A methionine stands out at this site, with two helices and a loop of the starting binder gathered around it. It belongs to our target, a bacterial Activator of Hsp90 ATPase homologue 1/2-like C-terminal domain-containing protein.

Here is the target: MTERSIAHGSFTVERKYKHAPSKVYSAWSNPEFKRQWFGSPSPDKPKDVMDFRVGGREFNEAEMGGDTYVFDVTYRDIVPDNRIIYTYEMLKNGARISVSLATVEFFPEAAGTRMVVKEDGAFLDGLDKMADREAGTNYIIDLMGKWLDEQ

And here is the starting minibinder, 82 residues long: SDEDDEENEREIERLAKEVYDKAKKEQGGKLKLTKKQREALIKNAKKYIRKNSDLDKVSDKEIEKIIRRFKSIVFFAQGSSQ

Co-folded model of the target and the binder:
Amino acid sequence: MTERSIAHGSFTVERKYKHAPSKVYSAWSNPEFKRQWFGSPSPDKPKDVMDFRVGGREFNEAEMGGDTYVFDVTYRDIVPDNRIIYTYEMLKNGARISVSLATVEFFPEAAGTRMVVKEDGAFLDGLDKMADREAGTNYIIDLMGKWLDEQ
Amino acid sequence: SDEDDEENEREIERLAKEVYDKAKKEQGGKLKLTKKQREALIKNAKKYIRKNSDLDKVSDKEIEKIIRRFKSIVFFAQGSSQ
Repeated sequence: MTERSIAHGSFTVERKYKHAPSKVYSAWSNPEFKRQWFGSPSPDKPKDVMDFRVGGREFNEAEMGGDTYVFDVTYRDIVPDNRIIYTYEMLKNGARISVSLATVEFFPEAAGTRMVVKEDGAFLDGLDKMADREAGTNYIIDLMGKWLDEQ
Repeated sequence: SDEDDEENEREIERLAKEVYDKAKKEQGGKLKLTKKQREALIKNAKKYIRKNSDLDKVSDKEIEKIIRRFKSIVFFAQGSSQ
């Protein structure tokens, strides 16, 4: 019997880059670039999609150790070089473990960019925790930063 | 060639998956890693890939990059707060 609950939480991840806002934004907006740090969309995974427009869908499925994770996104608002807003859910083995609103903002700062990623989430039935998602978000954003610096 | 690069990437991902699956089994069916443990697992995956594949034209840096991004959605979903 599944114990039902909703844990609400929010977190913010902020990074400063020596790259212009258009370059930092392109890491999110260009599927070929996003794959290099996020691993998706992958040409080897036919279910992967990334339709980067308002109302478009991003879908990524990955398996590790017998568990299957789904990252399923709808883009809600996009202002080029300035902001991206999307909603997403995370599934584990077919069970929804969280639903989130994510915002990404790009602020010009001298010759670089200050990027602010904020998530407001509903973490479901004890299957997911905000602190774990925050740690995972920091991990993935650091991969993005490394990729940017290598370009 | 682009076809050779894609084949190499698939082989790296396949072998990395074997390492991650073994680590999960050894931890009793769950894989929740501290940052230090994750880095060690990535290092072990690189060693395993070198031992079990013929990728002498692909740098260690490129192999590591593929390992990290291949599992990024899982680490994004299940990052350790420890």

Every structure here is predicted, and every verdict on binding is computed from those structures, not measured.

That methionine is the target's Met64. The binder's third helix supplies most of the interface, reaching from Met64 to a largely hydrophobic pocket. Each mutant is built on the best design so far, the incumbent, and compared with it. Substitutions are always in the binder.

## Mutant 1: positions 20, 72, 76

We begin with isoleucine in place of Tyr20, tryptophan in place of Ser72 and aspartate in place of Phe76. The predicted outcome is a greatly destabilized complex.

In the incumbent, Tyr20 rests on the target's Met64, Ser72 hydrogen-bonds to the backbone of target Phe38, and Phe76 fills the pocket formed by target Phe71, Tyr88, Met90, Arg133, Thr137 and Ile140. The mutant cannot be placed reliably. Burying a charge is a plausible cause, though the substitutions cannot be separated.

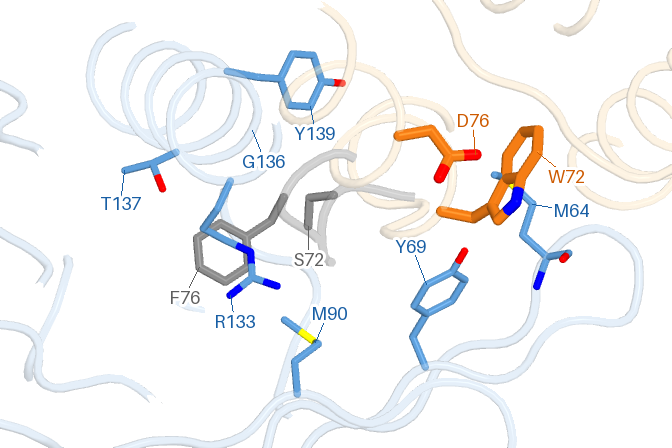
Aspartate in place of Phe76 and tryptophan in place of Ser72, overlaid on the earlier pose, with old side chains gray, new ones orange and target residues, including Met90 and Arg133, blue. These views use one predicted model apiece and draw its polar contacts as dashes; the description keeps to bonds found in a majority of the models.

## Mutant 2: positions 72, 76, 80

The variant with leucine in place of Ser72 and histidine in place of both Phe76 and Ser80 is expected to bind far less tightly than the incumbent.

Ser80 only grazes the target, so suspicion falls on the other two: leucine adds bulk beside the target's backbone, and histidine offers the pocket a smaller, more polar ring. No dependable arrangement emerges to check this.

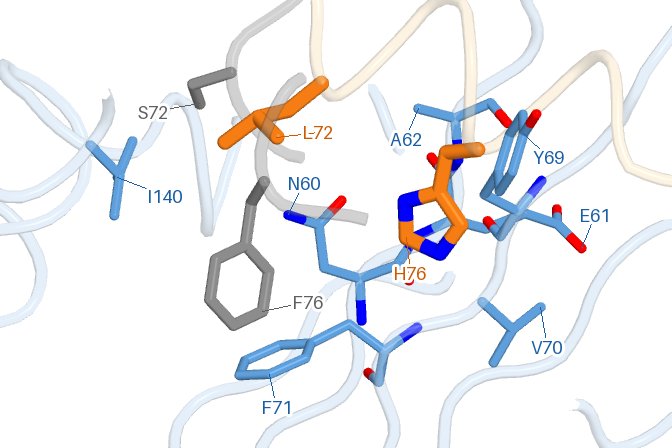
Histidine in place of Phe76 and leucine in place of Ser72, overlaid on the earlier pose with target Tyr69, Phe71 and Ile140.

## Mutant 3: positions 61, 69, 77

Once we have asparagine in place of Lys61, histidine in place of Arg69 and glutamine in place of Ala77, predicted affinity is much lower.

Lys61 normally pairs with target Glu150, Arg69 hydrogen-bonds to target Gln36, and Ala77 nestles against target Tyr69 and Met90. The new geometry is uncertain, and disturbing any of these could be responsible.

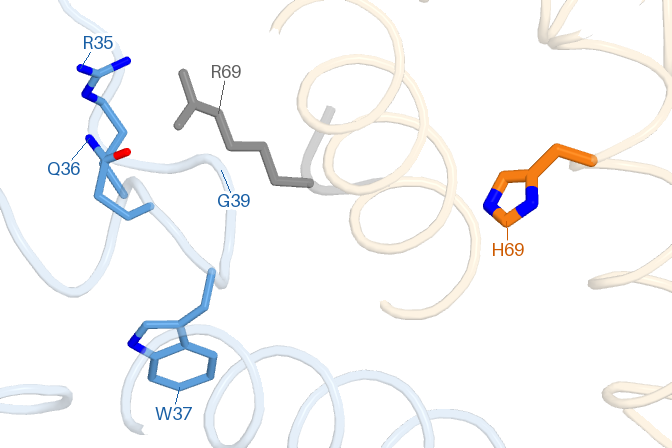
Histidine in place of Arg69, overlaid on the earlier pose with target Arg35 and Gln36.

## Mutant 4: position 77

With glycine in place of Ala77, the modelled binder appears to bind far less tightly.

It finds no convincing position on the target. Glycine removes the methyl group that meets target Tyr69 and Met90, and it also tends to loosen helices, so both packing and shape may suffer.

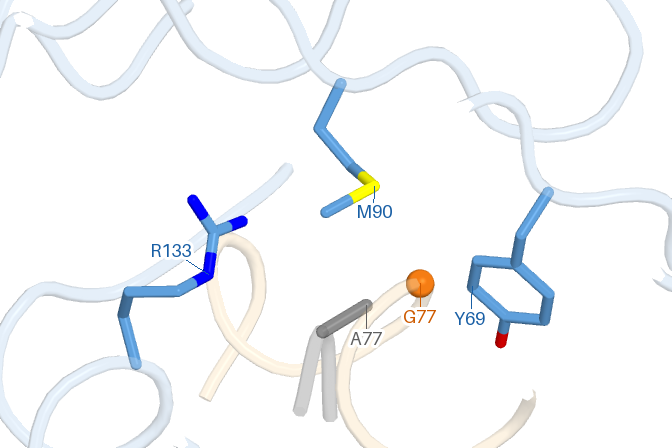
Glycine in place of Ala77, overlaid on the earlier pose with target Tyr69 and Met90.

## Mutant 5: position 20

For arginine in place of Tyr20, the prediction is severely impaired binding.

Tyrosine lies against the target's Met64, and aromatic rings are good partners for methionine. A flexible, charged side chain probably makes a poor replacement, although its own contacts remain unresolved.

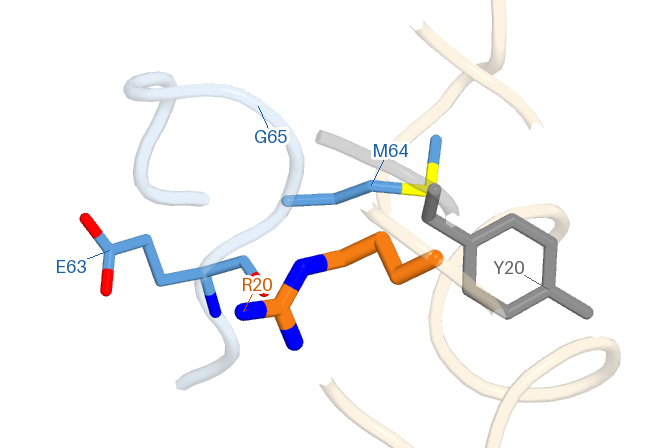
Arginine in place of Tyr20, overlaid on the earlier pose with target Glu63, Met64 and Gly65.

## Mutant 6: positions 61, 79, 81

Now take histidine in place of Lys61, isoleucine in place of Gly79 and leucine in place of Ser81. The computed outcome is a much less stable complex.

Histidine is unlikely to preserve the salt bridge to target Glu150. In the binder's tail, Gly79 skims a target helix and Ser81 touches target Ala131, so larger residues may not fit. Without a trustworthy structure, both explanations stay open.

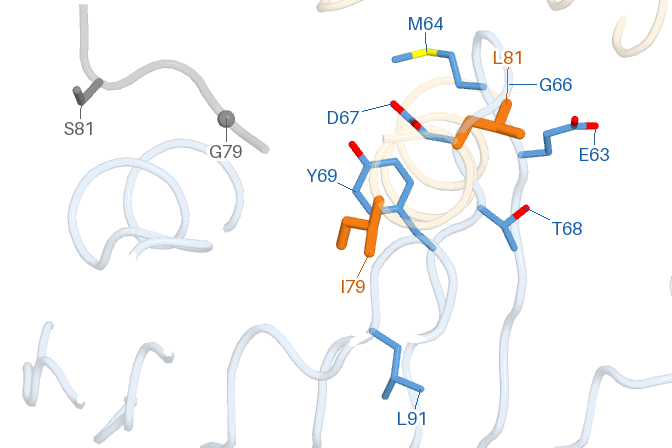
Isoleucine in place of Gly79 and leucine in place of Ser81, overlaid on the earlier pose with target Met64, Asp67 and Tyr69.

## Mutant 7: position 31

The variant with phenylalanine in place of Leu31 is predicted to bind less tightly than the incumbent.

This loop leucine is another neighbour of target Met64. Phenylalanine is hydrophobic too, yet the binder's placement becomes doubtful, which suggests that shape matters here.

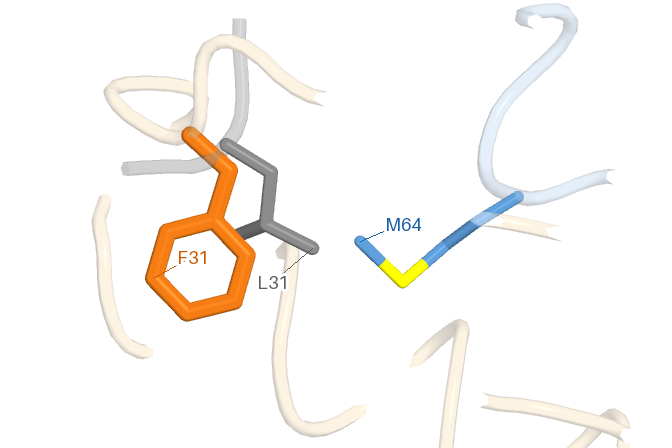
Phenylalanine in place of Leu31, overlaid on the earlier pose with target Met64.

## Mutant 8: position 68

Once histidine stands in place of Arg68, computed affinity falls sharply.

Arginine lies along the target's Leu143, close to the like charge of its Lys146. Histidine should ease that repulsion, but no clear binding mode results. Perhaps the reach of arginine's long chain outweighs the cost of its charge.

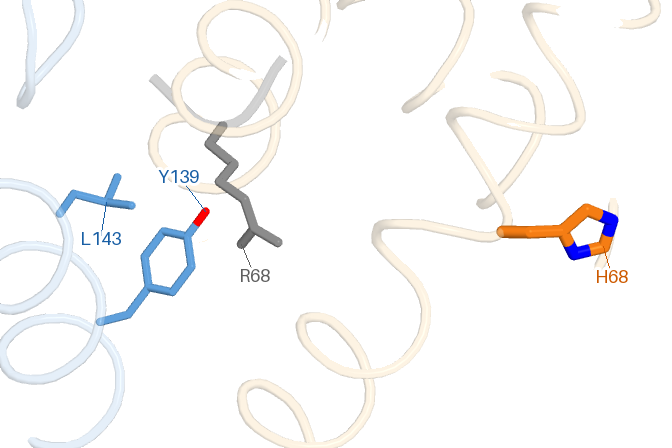
Histidine in place of Arg68, overlaid on the earlier pose with target Tyr139 and Leu143.

## Mutant 9: positions 31, 32, 69

With lysine in place of Leu31, glutamine in place of Lys32 and asparagine in place of Arg69, the binder appears, in the prediction, to bind far more weakly.

The original residues provide packing against target Met64, a salt bridge to target Asp132 and a hydrogen bond to target Gln36. All are at risk, and the modelled complex is too uncertain to show which matters.

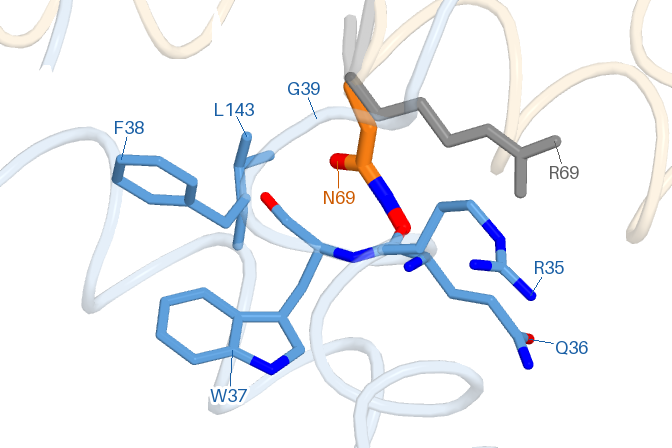
Asparagine in place of Arg69, with target Arg35, Gln36 and Phe38.

## Mutant 10: positions 32, 71, 76

For tyrosine in place of Lys32, arginine in place of Lys71 and tyrosine in place of Phe76, the prediction is greatly improved binding. This becomes the incumbent, and all three substitutions carry forward.

Tyr76 keeps a ring in the pocket and adds a hydrogen bond to target Tyr88, a suitable partner for a hydroxyl in otherwise greasy surroundings. Arg71 retains the hydrogen bond to the backbone of target Glu63 and gains a salt bridge with its side chain. Tyr32 gives up the bridge to target Asp132 and makes no lasting contact. Positions 71 and 76 look the likelier contributors, but neither is isolated.

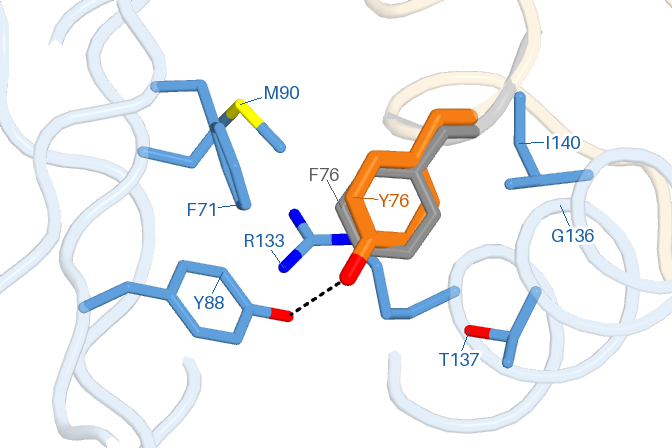
Tyrosine in place of Phe76, with target Phe71, Tyr88, Met90 and Ile140.

## Mutant 11: position 21

Next comes asparagine in place of Asp21. The predicted outcome is a strongly destabilized complex.

Aspartate hydrogen-bonds to the backbone of target Gly65 and sits near the negative charge of target Glu63. Asparagine could in principle keep the bond and relieve the repulsion, yet the binder loses its well-defined position. The contacts do not explain this.

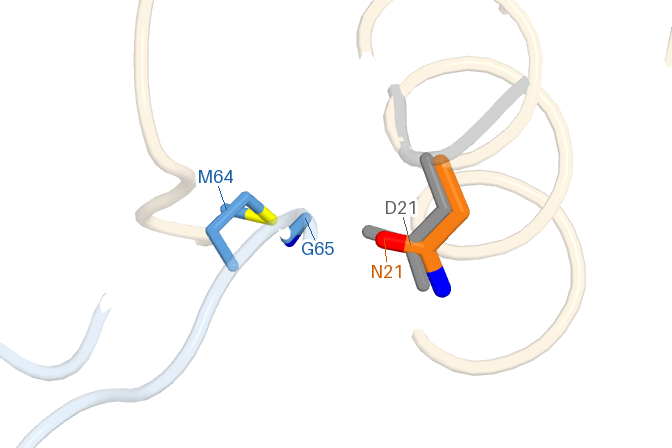
Asparagine in place of Asp21, overlaid on the earlier pose with target Met64 and Gly65.

## Mutant 12: position 72

The variant with isoleucine in place of Ser72 is expected to bind much less tightly than the incumbent.

Serine hydrogen-bonds to the backbone of target Phe38. Isoleucine is bulkier, has no hydroxyl and yields no reliable complex. This spot seems to need something small and polar, which also fits the tryptophan and leucine mutants.

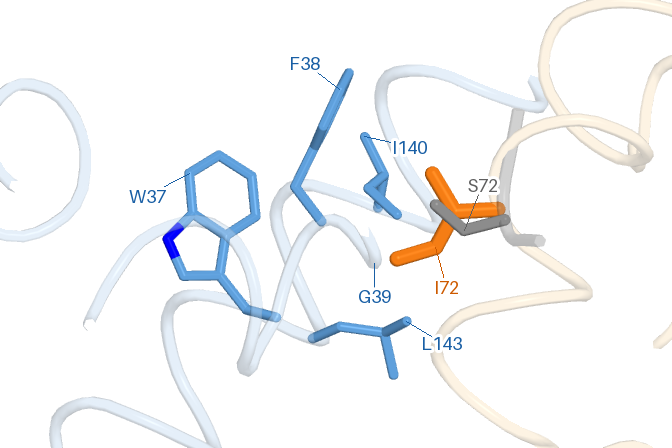
Isoleucine in place of Ser72, with target Trp37, Phe38 and Gly39.

## Mutant 13: positions 71, 75, 76

Once we put alanine in place of Arg71 and tryptophan in place of both Phe75 and Tyr76, modelled affinity is far lower.

Here the new contacts are readable. Ala71 loses the bonds to target Glu63 and only brushes target Met64. Trp75 still leans on target Tyr139. Trp76 stays in the pocket and hydrogen-bonds to target Thr137, but lets go of target Tyr88 and Met90. The losses at 71, at 76 or at both could account for the drop.

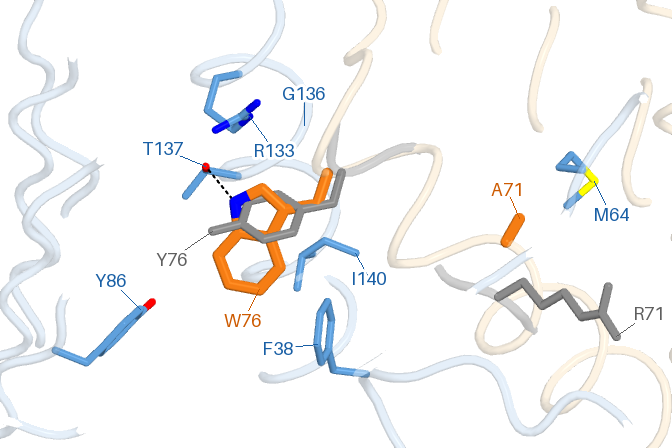
Tryptophan in place of Tyr76 and alanine in place of Arg71, with target Met64, Arg133 and Thr137.

## Mutant 14: positions 38, 68, 72

With phenylalanine in place of Arg38, leucine in place of Arg68 and valine in place of Ser72, the modelled binder appears to hold on far less tightly.

The arginines rest against target Tyr139 and Leu143, respectively, and we cannot say where their replacements settle. Valine resembles isoleucine, so losing serine's small size and hydrogen bond might be enough.

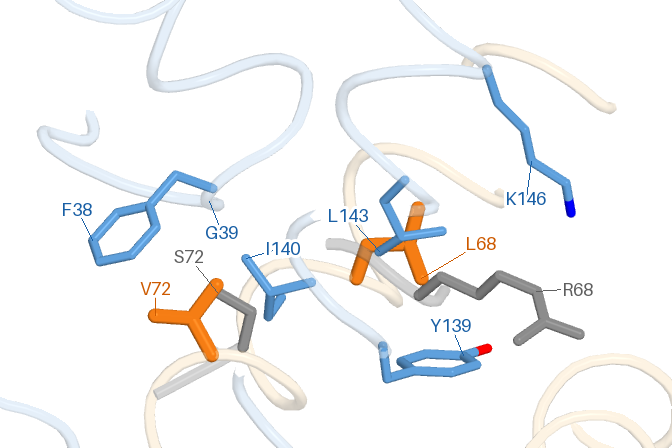
Leucine in place of Arg68 and valine in place of Ser72, with target Phe38, Leu143 and Lys146.

## Mutant 15: positions 21, 38, 75

For glycine in place of Asp21, lysine in place of Arg38 and histidine in place of Phe75, the computation gives heavily impaired binding.

Asp21 engages target Gly65, while Arg38 and Phe75 both contact target Tyr139. The mutant's own contacts are undetermined. Position 21 is already sensitive by itself, so we learn little about the others.

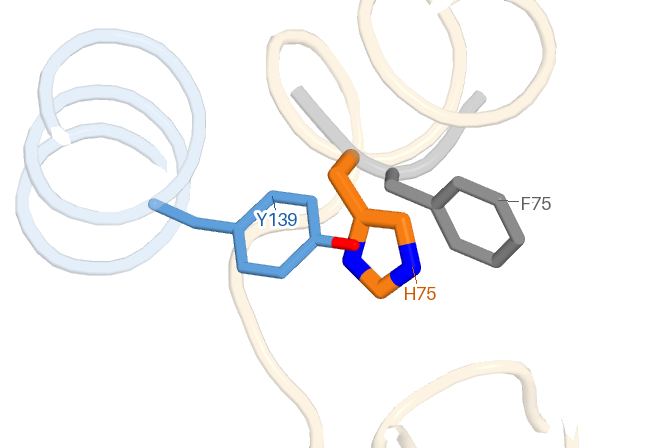
Histidine in place of Phe75, with target Tyr139.

## Mutant 16: positions 65, 73, 78

Consider glutamate in place of Lys65 and leucine in place of both Ile73 and Gln78. The expected outcome is a far less stable complex.

Glutamate reverses the charge that pairs with target Glu150. Leucine reshapes the packing of Ile73 against target Phe38, Asn60 and Ala62, and at 78 it cannot reproduce glutamine's hydrogen bond to target Tyr69. With no credible placement, each remains only a possible cause.

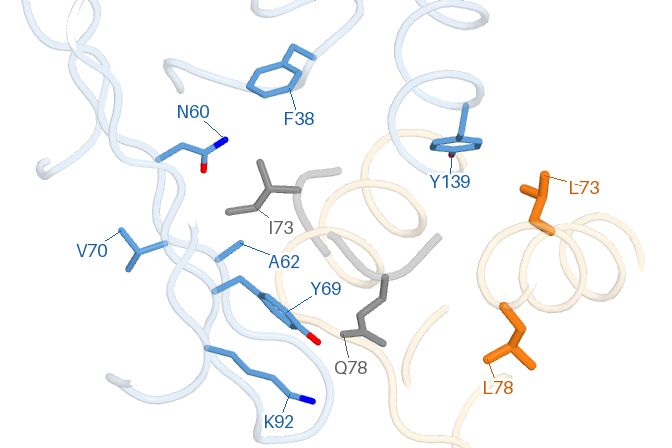
Leucine in place of Ile73 and Gln78, overlaid on the earlier pose with target Phe38, Asn60 and Tyr69.

## Mutant 17: position 71

The variant with phenylalanine in place of Arg71 is predicted to bind more tightly than the incumbent, and takes over from it.

Arginine's salt bridge and hydrogen bond to target Glu63 disappear, leaving a ring against target Met64. Elsewhere, binder Lys17 now meets target Glu63, and binder Glu13 hydrogen-bonds to target Ser40, while binder Arg10 loses its bridge to target Asp44. Good coverage of the methionine may matter more than charge at this position, consistent with the alanine mutant.

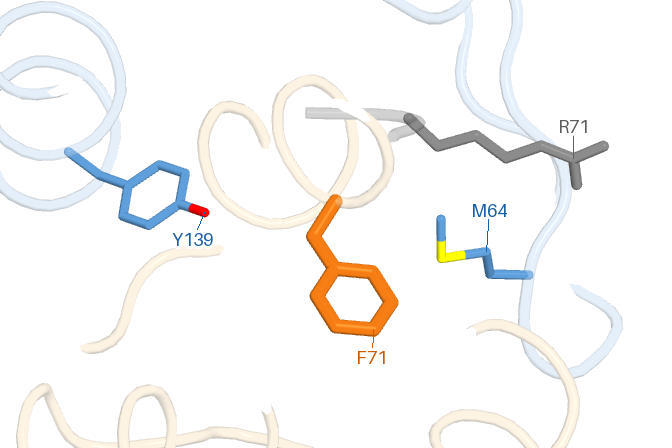
Phenylalanine in place of Arg71, with the old binder overlaid on the new pose, and target Met64 and Tyr139.

## Mutant 18: positions 10, 75, 76

Once the sequence has lysine in place of Arg10, tyrosine in place of Phe75 and glutamate in place of Tyr76, predicted affinity drops steeply.

Arg10 hardly reaches the target, Phe75 lies against target Tyr139, and Tyr76 occupies the pocket. The new arrangement is unreliable, but a carboxylate replacing the pocket's ring is again the leading suspect.

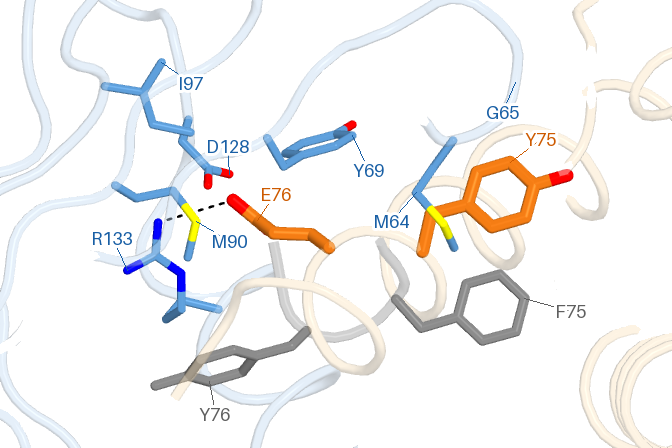
Glutamate in place of Tyr76 and tyrosine in place of Phe75, with target Tyr69, Met90 and Arg133.

## What the predictions favor

The best design overall is mutant 17, predicted to bind far better than the start. It carries tyrosine in place of Lys32, phenylalanine in place of Lys71 and tyrosine in place of Phe76.

Here is its sequence: SDEDDEENEREIERLAKEVYDKAKKEQGGKLYLTKKQREALIKNAKKYIRKNSDLDKVSDKEIEKIIRRFFSIVFYAQGSSQ

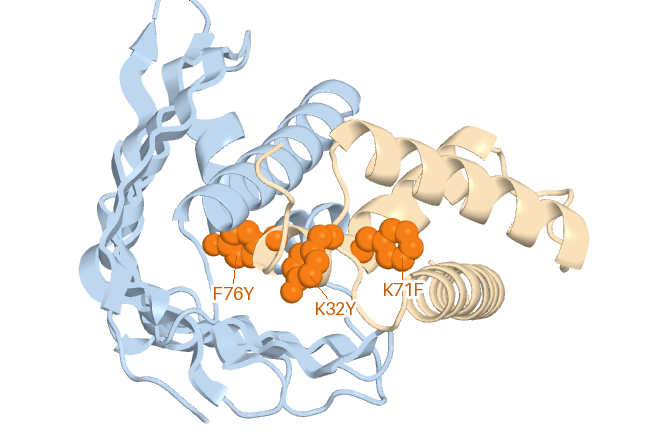
The whole final complex, with the target pale blue, the binder pale orange and side chains that differ from the start as orange spheres.

The predictions favor an interface carried by the binder's third helix. Position 76 suits a six-membered aromatic ring, probably best as tyrosine bonding to target Tyr88, although it never changes alone. Position 72 favors a small serine against the target's backbone, 77 an alanine, and 68 a long arginine. Binder Ile73, Phe75, Gln78 and Lys61 supply further packing and polar contacts, but their separate worth is untested.

Around the target's Met64, the predictions favor binder rings at 20 and 71, with leucine kept at 31 and aspartate at 21. They argue against bulky hydrophobic residues at 72, glycine at 77, histidine at 68 and arginine at 20. On the less direct evidence of combined substitutions, they also discourage acids, histidine and tryptophan at 76.